The surface this antibody covers has two parts: a helix carrying acidic and hydrophobic side chains, and a neighboring stretch of strand and loop rich in arginine. Both belong to an endonuclease from Coriobacteriales. The structures here are computed, so every effect on binding is a prediction and not a measurement.

Target sequence: MTTTSENENATMTEKELRDTALHLCTDYLEGRGWRDVTVDGDRIVATDGGETVLVTVRATMEPGSEALPTLDLTDDDVAAMRHACLLYLADHGDVDAIRHDAVAIAITGERRAKLRHLVGVWQWAERM

Starting antibody Fv: VH: QVQLVQSGAEVKKPGASVKVSCKGSGYGLNTVYMHWVRQAPGQRLEWIGEINIVINKTKYNQKFKGRVTLTVDISASTAYMELSSLRSEDTAVYYCAREFFENGWWSIAIWGQGTLVTVSS VL: DVVMTQSPLSLPVTPGEPASISCRSSQSLVDSDGHTDLNWYLQKPGQSPQLLIYGVSNRASGVPDRFSGSGSGTDFTLKISRVEAEDVGVYYCMQETESPFTFGQGTKVEIK

Structure prediction before any mutation:
Amino acid sequence: MTTTSENENATMTEKELRDTALHLCTDYLEGRGWRDVTVDGDRIVATDGGETVLVTVRATMEPGSEALPTLDLTDDDVAAMRHACLLYLADHGDVDAIRHDAVAIAITGERRAKLRHLVGVWQWAERM
Amino acid sequence: QVQLVQSGAEVKKPGASVKVSCKGSGYGLNTVYMHWVRQAPGQRLEWIGEINIVINKTKYNQKFKGRVTLTVDISASTAYMELSSLRSEDTAVYYCAREFFENGWWSIAIWGQGTLVTVSS
Amino acid sequence: DVVMTQSPLSLPVTPGEPASISCRSSQSLVDSDGHTDLNWYLQKPGQSPQLLIYGVSNRASGVPDRFSGSGSGTDFTLKISRVEAEDVGVYYCMQETESPFTFGQGTKVEIK
């Protein structure tokens, strides 16, 4: 990371944008009372009530935008999110309820962002 | 629980430097901005500066005129404030604080316990 | 620098009575997005500051509903509808609109 104070208007690298958005999203989720909020690679894993939640975060730079960011999830995106949950279940035999949420974050200024949270793009719970 | 735990009290002579540490437990440094604030005896709280730990960008209150340096060691989950060329009026409790996102807002919300720095001849 | 001026600086109160603290800024705290970055903190004896109110009127999580904030532009008010013994301490307003961020002088609230 080579960012300095002279570069406050410099365009973020893709990695910097992703990392910033992940940090903002963890604060957002903790503020909603979620527990065990953990960054795992490019996703967040957390607990909301008794449910395990995977969170996929999409981020853009939208200087000055007033619009909420969009989540234009394709069928392939949803399939990938389902697959991630299935892999998680395979590795964690004690999980009996899981979902995958999507969060879009548009960074609109130095200390400003807009956020859209789509709950339960895919979900599963053990039923009797 | 997110907590910020600071290093212990320091006694320094004028002209020396001090480096105060602030260690995040849990996800204590899982934030974009860390701030430092001080409070001299009987005085108001005074903002020293901030560091954006993602892009490694700092802003300082110009009152400190190049005497302050803020850094972060991500692998140790620890933020640092170094203040040089100490004067007696730098005697204060120094706080680290982090922002927290709530209800669409980022605000300075989580504070360390404070570190007393005493500067005396 | 934005100067924050609190009134009163000392506020002795009787438990169960309301209390009101004024904060004035030397310039508007409305940012370019129309948000007003004015916060209130309570520093209880021997403790670090704790956030009470952010963005003029939003109660931080866990803050009792007897605390409320109001105001706009340069004039802001913190109200405590019924003061309790645990509310004693020094109250600070703080602005995050302009660097450097600045605090008021503090208002010491104590039981008389």

Residues are numbered sequentially along each chain. Each mutant is compared with the reference, the best design so far, beginning with the starting Fv.

## Heavy N56S

Does a smaller polar side chain in CDR-H2 matter? Heavy N56S leaves predicted binding about the same. Neither asparagine nor serine keeps a stable contact with the target, which probably explains the indifference. Heavy Asn56 stays.

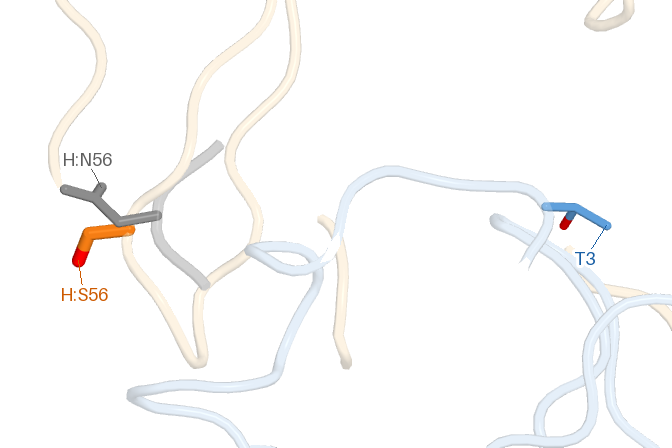
Heavy N56S near target Thr3, with the old side chain gray, the new one orange and the target blue. Each close-up shows one of several predicted models, with close polar atoms joined by dashes; the text counts only contacts that most of the models share.

## Heavy R98G

What happens when the arginine at the base of CDR-H3 becomes glycine? Heavy R98G is a poorer predicted binder. Heavy Arg98 forms a salt bridge with target Asp27, which glycine cannot do. That is a plausible cause, though the mutant cannot be placed reliably on the target.

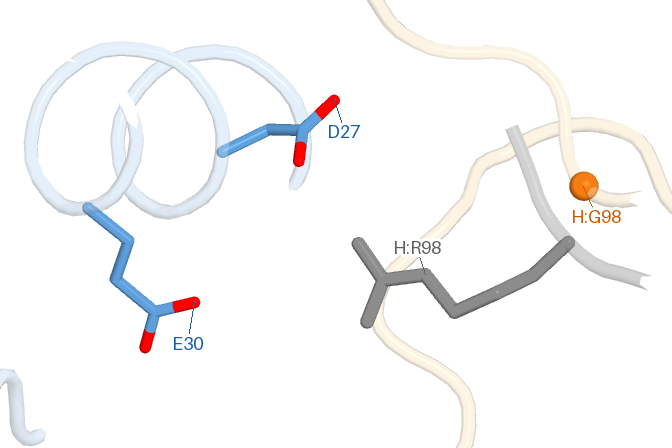
Heavy R98G with target Asp27 and Glu30.

## Heavy E99S

How does serine fare in place of the glutamate next door? Heavy E99S brings a large predicted gain and becomes the reference. Heavy Glu99 forms a salt bridge with target Arg111, whereas serine only grazes target Asp27. Meanwhile, heavy Phe101 gains contact with target Leu24 and a backbone hydrogen bond to Asp27. Removing a negative charge near the acidic helix may let the loop settle better, outweighing the lost bridge.

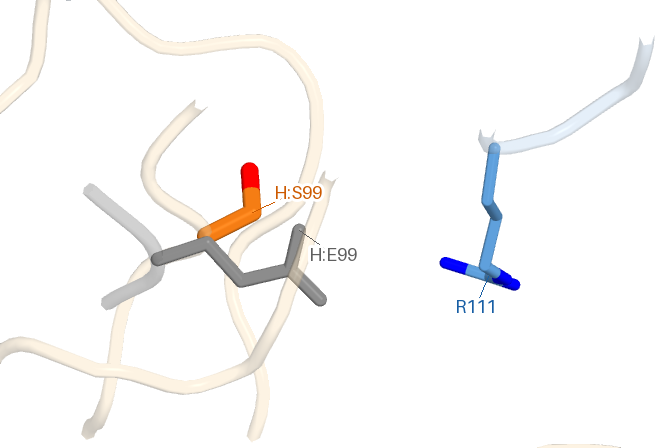
Heavy E99S beside target Arg111.

## Heavy R98M

Can methionine stand in for arginine? With heavy R98M, the modelled interaction gets much weaker. Methionine keeps much of the length but has no charge to pair with target Asp27. Length alone seems insufficient, although this mutant's position on the target is uncertain.

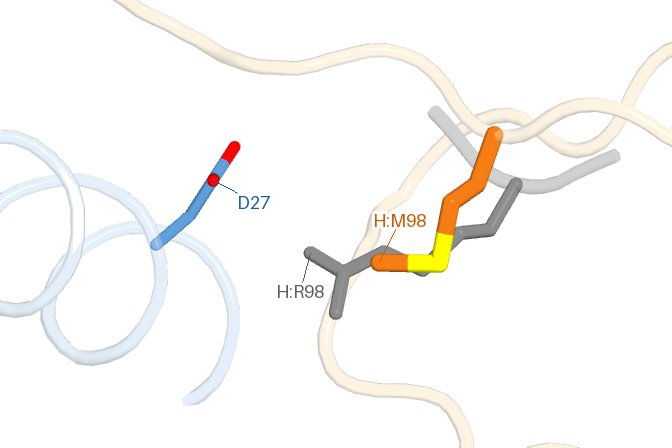
Heavy R98M beside target Asp27.

## Heavy N30H

What does a histidine do in CDR-H1? Heavy N30H makes little difference to predicted binding. Heavy Asn30 touches and hydrogen-bonds to target His23, while histidine rests against target Thr26 instead. The exchange appears roughly even, and asparagine stays.

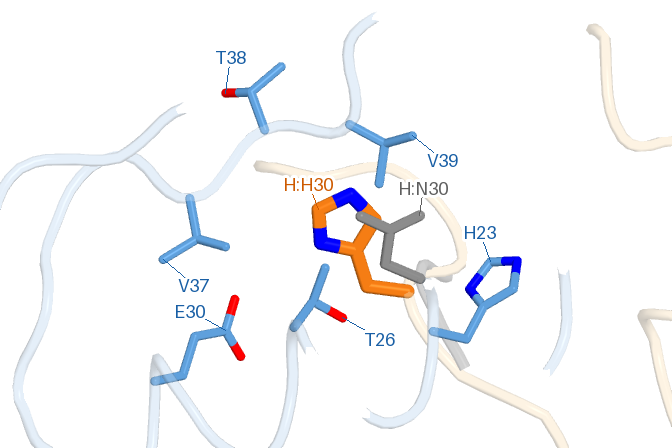
Heavy N30H among target His23, Thr26 and Glu30.

## Heavy R98N

Would a polar amide serve at the base of CDR-H3? Heavy R98N gives a large predicted loss. The salt bridge to target Asp27 disappears, asparagine finds no lasting partner, and heavy Phe101 also loses its packing against Asp27. Together with glycine and methionine, this suggests the site needs a positive charge with enough reach.

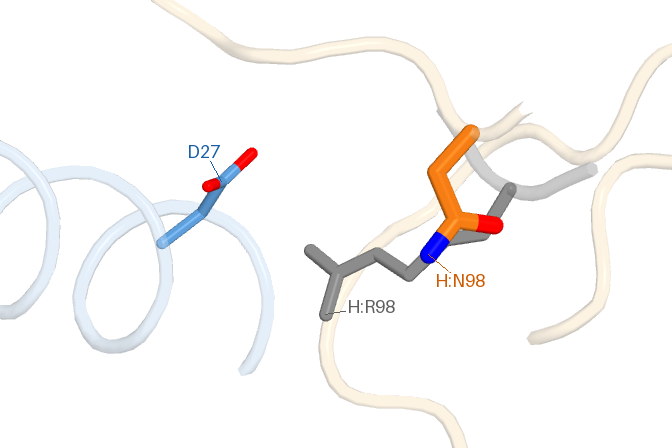
Heavy R98N with target Asp27.

## Heavy I55K

What follows when an isoleucine in CDR-H2 becomes lysine? Heavy I55K is a much better predicted binder and is carried forward. Isoleucine lies against target Glu16, and lysine keeps that contact while extending to target Met12. A flexible chain with a polar tip probably suits this acidic end of the helix better than a branched hydrocarbon.

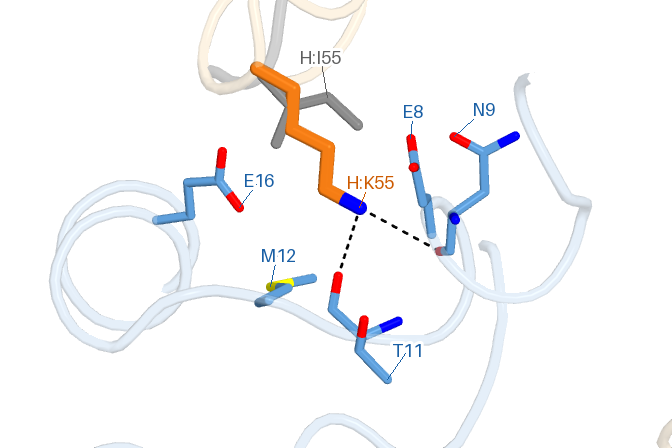
Heavy I55K near target Glu8, Met12 and Glu16.

## Heavy F101L

Can leucine replace an aromatic ring in CDR-H3? Heavy F101L weakens the modelled interaction sharply. Heavy Phe101 nestles among target Leu24, Asp27 and Ala113, with a backbone hydrogen bond to Asp27. Leucine retains only the Leu24 contact, suggesting that it is too small to span the gap from helix to strand.

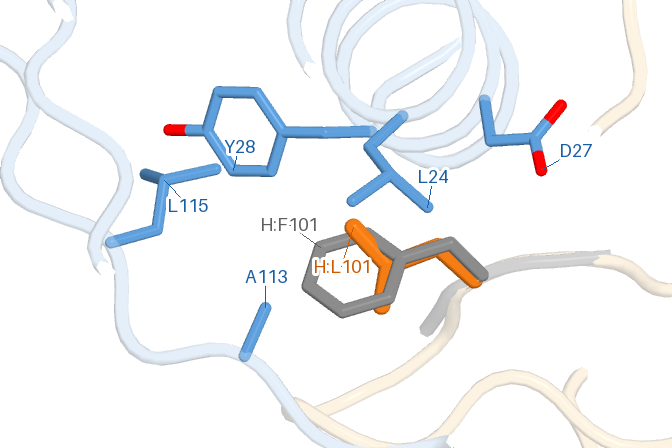
Heavy F101L among target Leu24, Asp27, Tyr28 and Ala113.

## Heavy F101R

What about the longer arginine at the same position? Heavy F101R is a far poorer predicted binder. No dependable binding arrangement emerges, so its contacts are unknown. One likely difficulty is putting a charge where phenylalanine meets the nonpolar side chains of target Leu24 and Ala113.

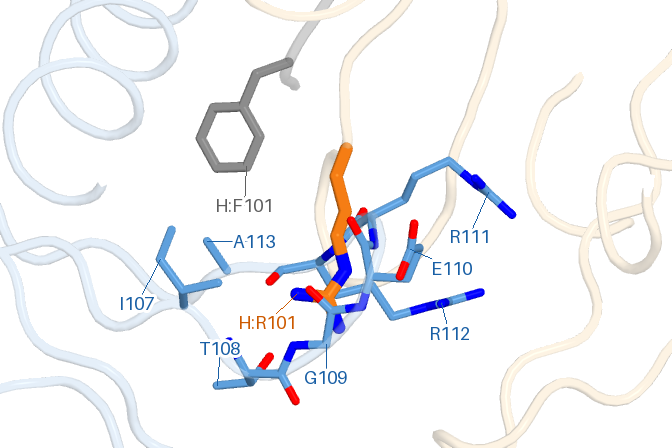
Heavy F101R laid onto the reference's pose, with target Ile107 through Ala113.

## Heavy V54L

How does an extra carbon in CDR-H2 play out? Heavy V54L produces a predicted loss. Valine touches target Glu16 and Asp19, while leucine meets Asp19, Thr20 and His23 further along the helix. These contacts do not clearly explain the loss, and heavy Val54 stays.

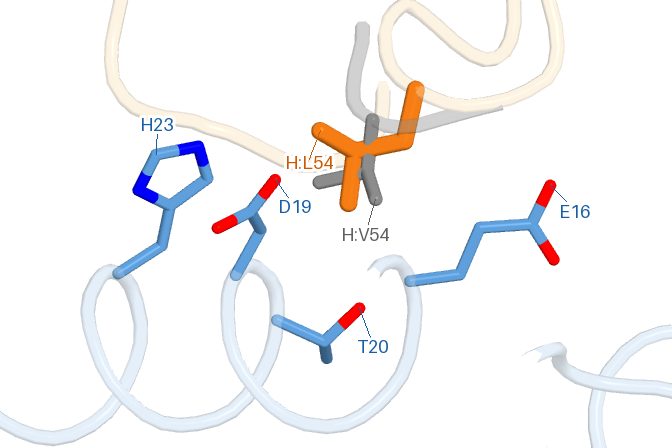
Heavy V54L along target Glu16, Asp19, Thr20 and His23.

## Heavy W106I

What if a bulky CDR-H3 tryptophan shrinks to isoleucine? The modelled interaction gets stronger with heavy W106I, which joins the reference. Tryptophan spreads across target Leu24, Ile107 and Glu110 through Ala113. Isoleucine touches just Leu24 and Arg111, preserving the hydrogen bond between its backbone and that of Arg111.

Heavy Tyr33 also gains a hydrogen bond to the backbone of target Glu110. The smaller side chain may give that target loop room to sit more comfortably.

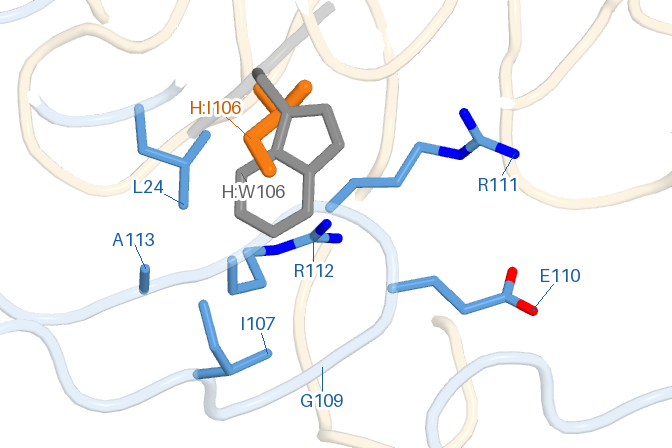
Heavy W106I with target Leu24, Ile107, Glu110 and Arg111.

## Heavy G104D

Does adding an acid to CDR-H3 change things? Predicted binding holds level with heavy G104D. Aspartate keeps glycine's backbone hydrogen bond to target Ala113 and adds a salt bridge to target Lys114. The new pairing may only repay the cost of drawing the charges out of water. Glycine stays.

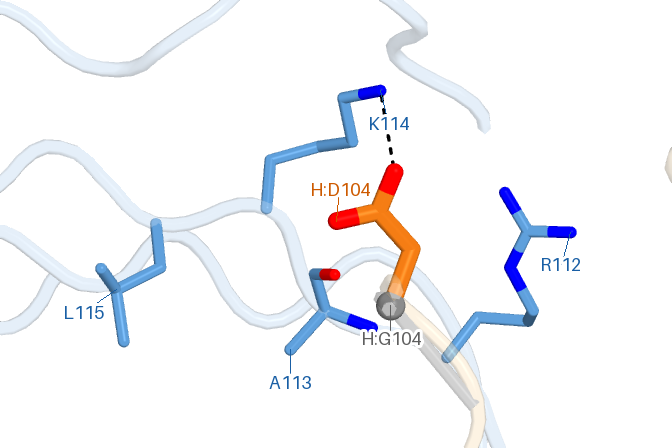
Heavy G104D beside target Arg112 through Leu115.

## Heavy F100W

What does a larger ring do early in CDR-H3? Heavy F100W is about as good a predicted binder as the reference and is not carried forward. Both rings lean against target Asp27, and tryptophan's extra bulk finds no new partner.

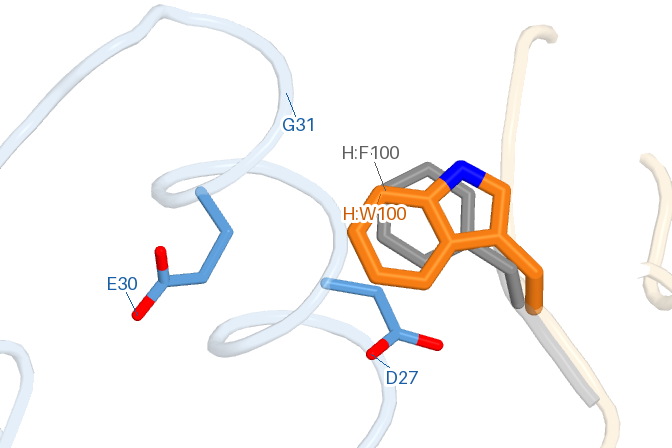
Heavy F100W near target Asp27, Glu30 and Gly31.

## Heavy F100Q

And if glutamine takes that ring's place? The result of heavy F100Q is a predicted loss. Glutamine scarcely reaches target Asp27, and heavy Tyr27 shifts its contact from that residue to target Asp36 and Val37. Since phenylalanine and tryptophan both serve, an aromatic ring may help hold these loops against the helix.

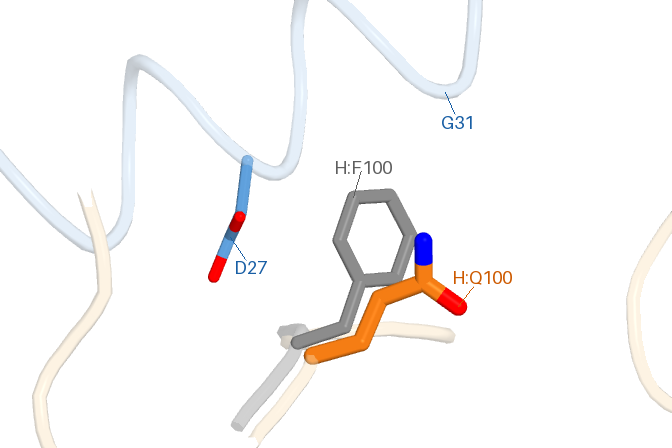
Heavy F100Q with target Asp27 and Gly31.

## Heavy K55Q

Does the lysine introduced in CDR-H2 need its charge? Heavy K55Q leaves the modelled interaction essentially unchanged. In the current reference, heavy Lys55 touches target Met12 and Glu16 and hydrogen-bonds to the backbone of target Glu8. Glutamine touches and hydrogen-bonds to Glu16, so polarity and reach seem sufficient. Lysine is retained.

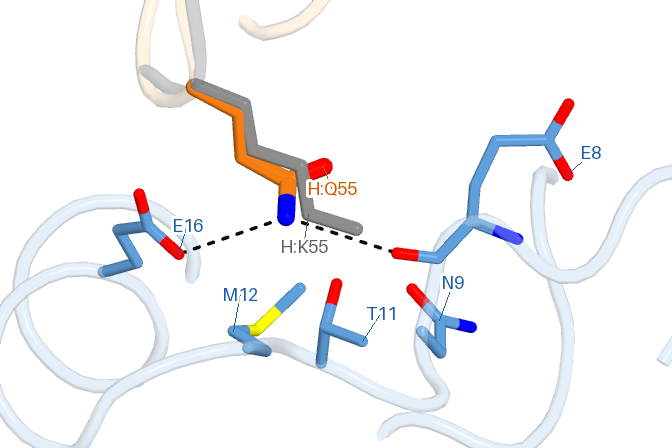
Heavy K55Q near target Glu8, Met12 and Glu16.

## Heavy K55R

How does arginine compare there? Heavy K55R yields no clear predicted gain or loss. It keeps lysine's contacts and adds a hydrogen bond to the backbone of target Thr11 and a salt bridge to target Glu16. This position appears content with several long polar side chains, and the reference stands.

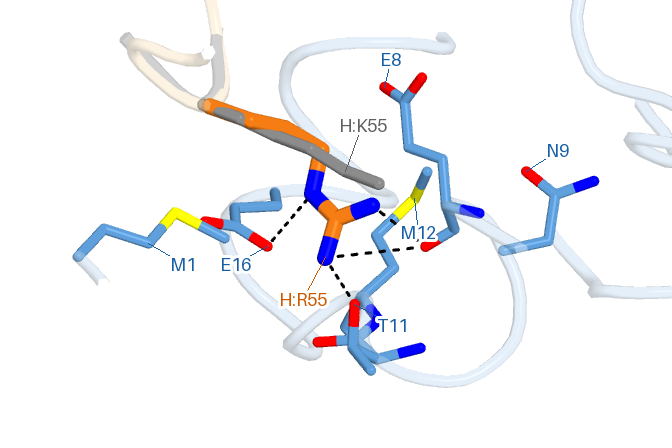
Heavy K55R among target Glu8, Thr11, Met12 and Glu16.

## Heavy L29Q

What comes of making a CDR-H1 leucine polar? With heavy L29Q, predicted binding stays about where it is. Leucine only brushes target His23, and glutamine has no persistent contact. Heavy Thr31 loses its backbone hydrogen bond to His23, while heavy Val32 gains contact with target Thr20, perhaps in compensation. Leucine stays.

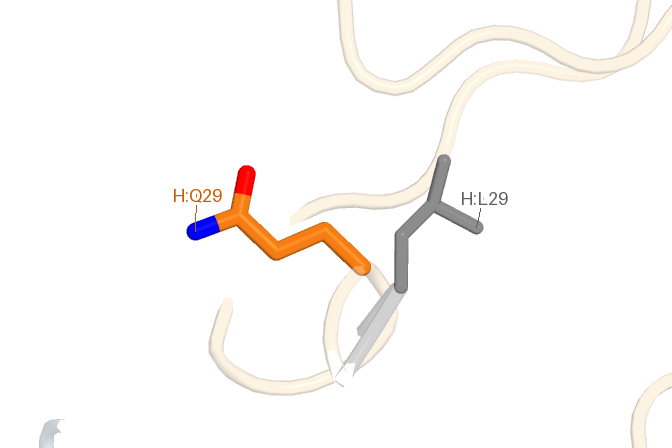
Heavy L29Q, with no target residue close enough to draw.

## What this target wants

The best design combines heavy E99S, I55K and W106I, and is a much better predicted binder than the start.

Its sequence: VH: QVQLVQSGAEVKKPGASVKVSCKGSGYGLNTVYMHWVRQAPGQRLEWIGEINIVKNKTKYNQKFKGRVTLTVDISASTAYMELSSLRSEDTAVYYCARSFFENGWISIAIWGQGTLVTVSS VL: DVVMTQSPLSLPVTPGEPASISCRSSQSLVDSDGHTDLNWYLQKPGQSPQLLIYGVSNRASGVPDRFSGSGSGTDFTLKISRVEAEDVGVYYCMQETESPFTFGQGTKVEIK

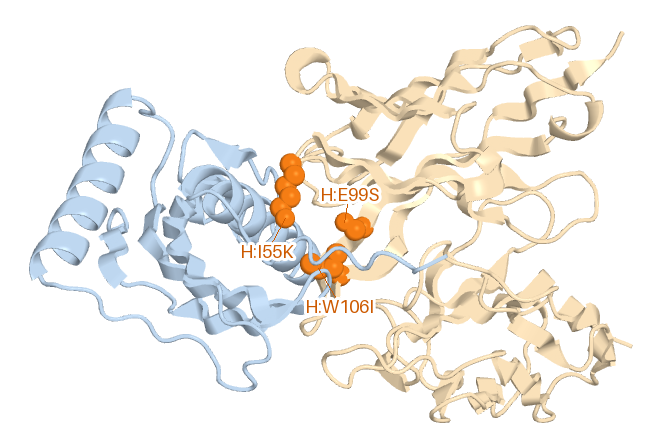
The whole final complex, with the target pale blue, the antibody pale orange and the side chains that differ from the start as orange spheres.

The predictions favor an interface centered on CDR-H3. Heavy Arg98 supplies a long, positive side chain for target Asp27, and heavy Phe101 spans target Leu24 and Ala113. Every replacement tried at either position brings a predicted loss. Heavy position 100 prefers an aromatic ring, heavy 99 does better with small, neutral serine than with glutamate, and heavy 106 favors compact isoleucine over tryptophan.

In CDR-H2, the predictions favor valine over leucine at heavy 54 and a long polar side chain at heavy 55, whether lysine, glutamine or arginine. Heavy Glu50 and Lys59 pair with target Arg111 and Glu110, while light Phe101 and His35 touch target Arg111 and Arg112, though no mutant tests these roles.

The changes to avoid are removing the charge at heavy 98, removing the rings at heavy 100 and 101, and putting glutamate at heavy 99. Extra contacts alone are a poor guide on this surface, where a new salt bridge can leave predicted binding unchanged and a smaller side chain can improve it.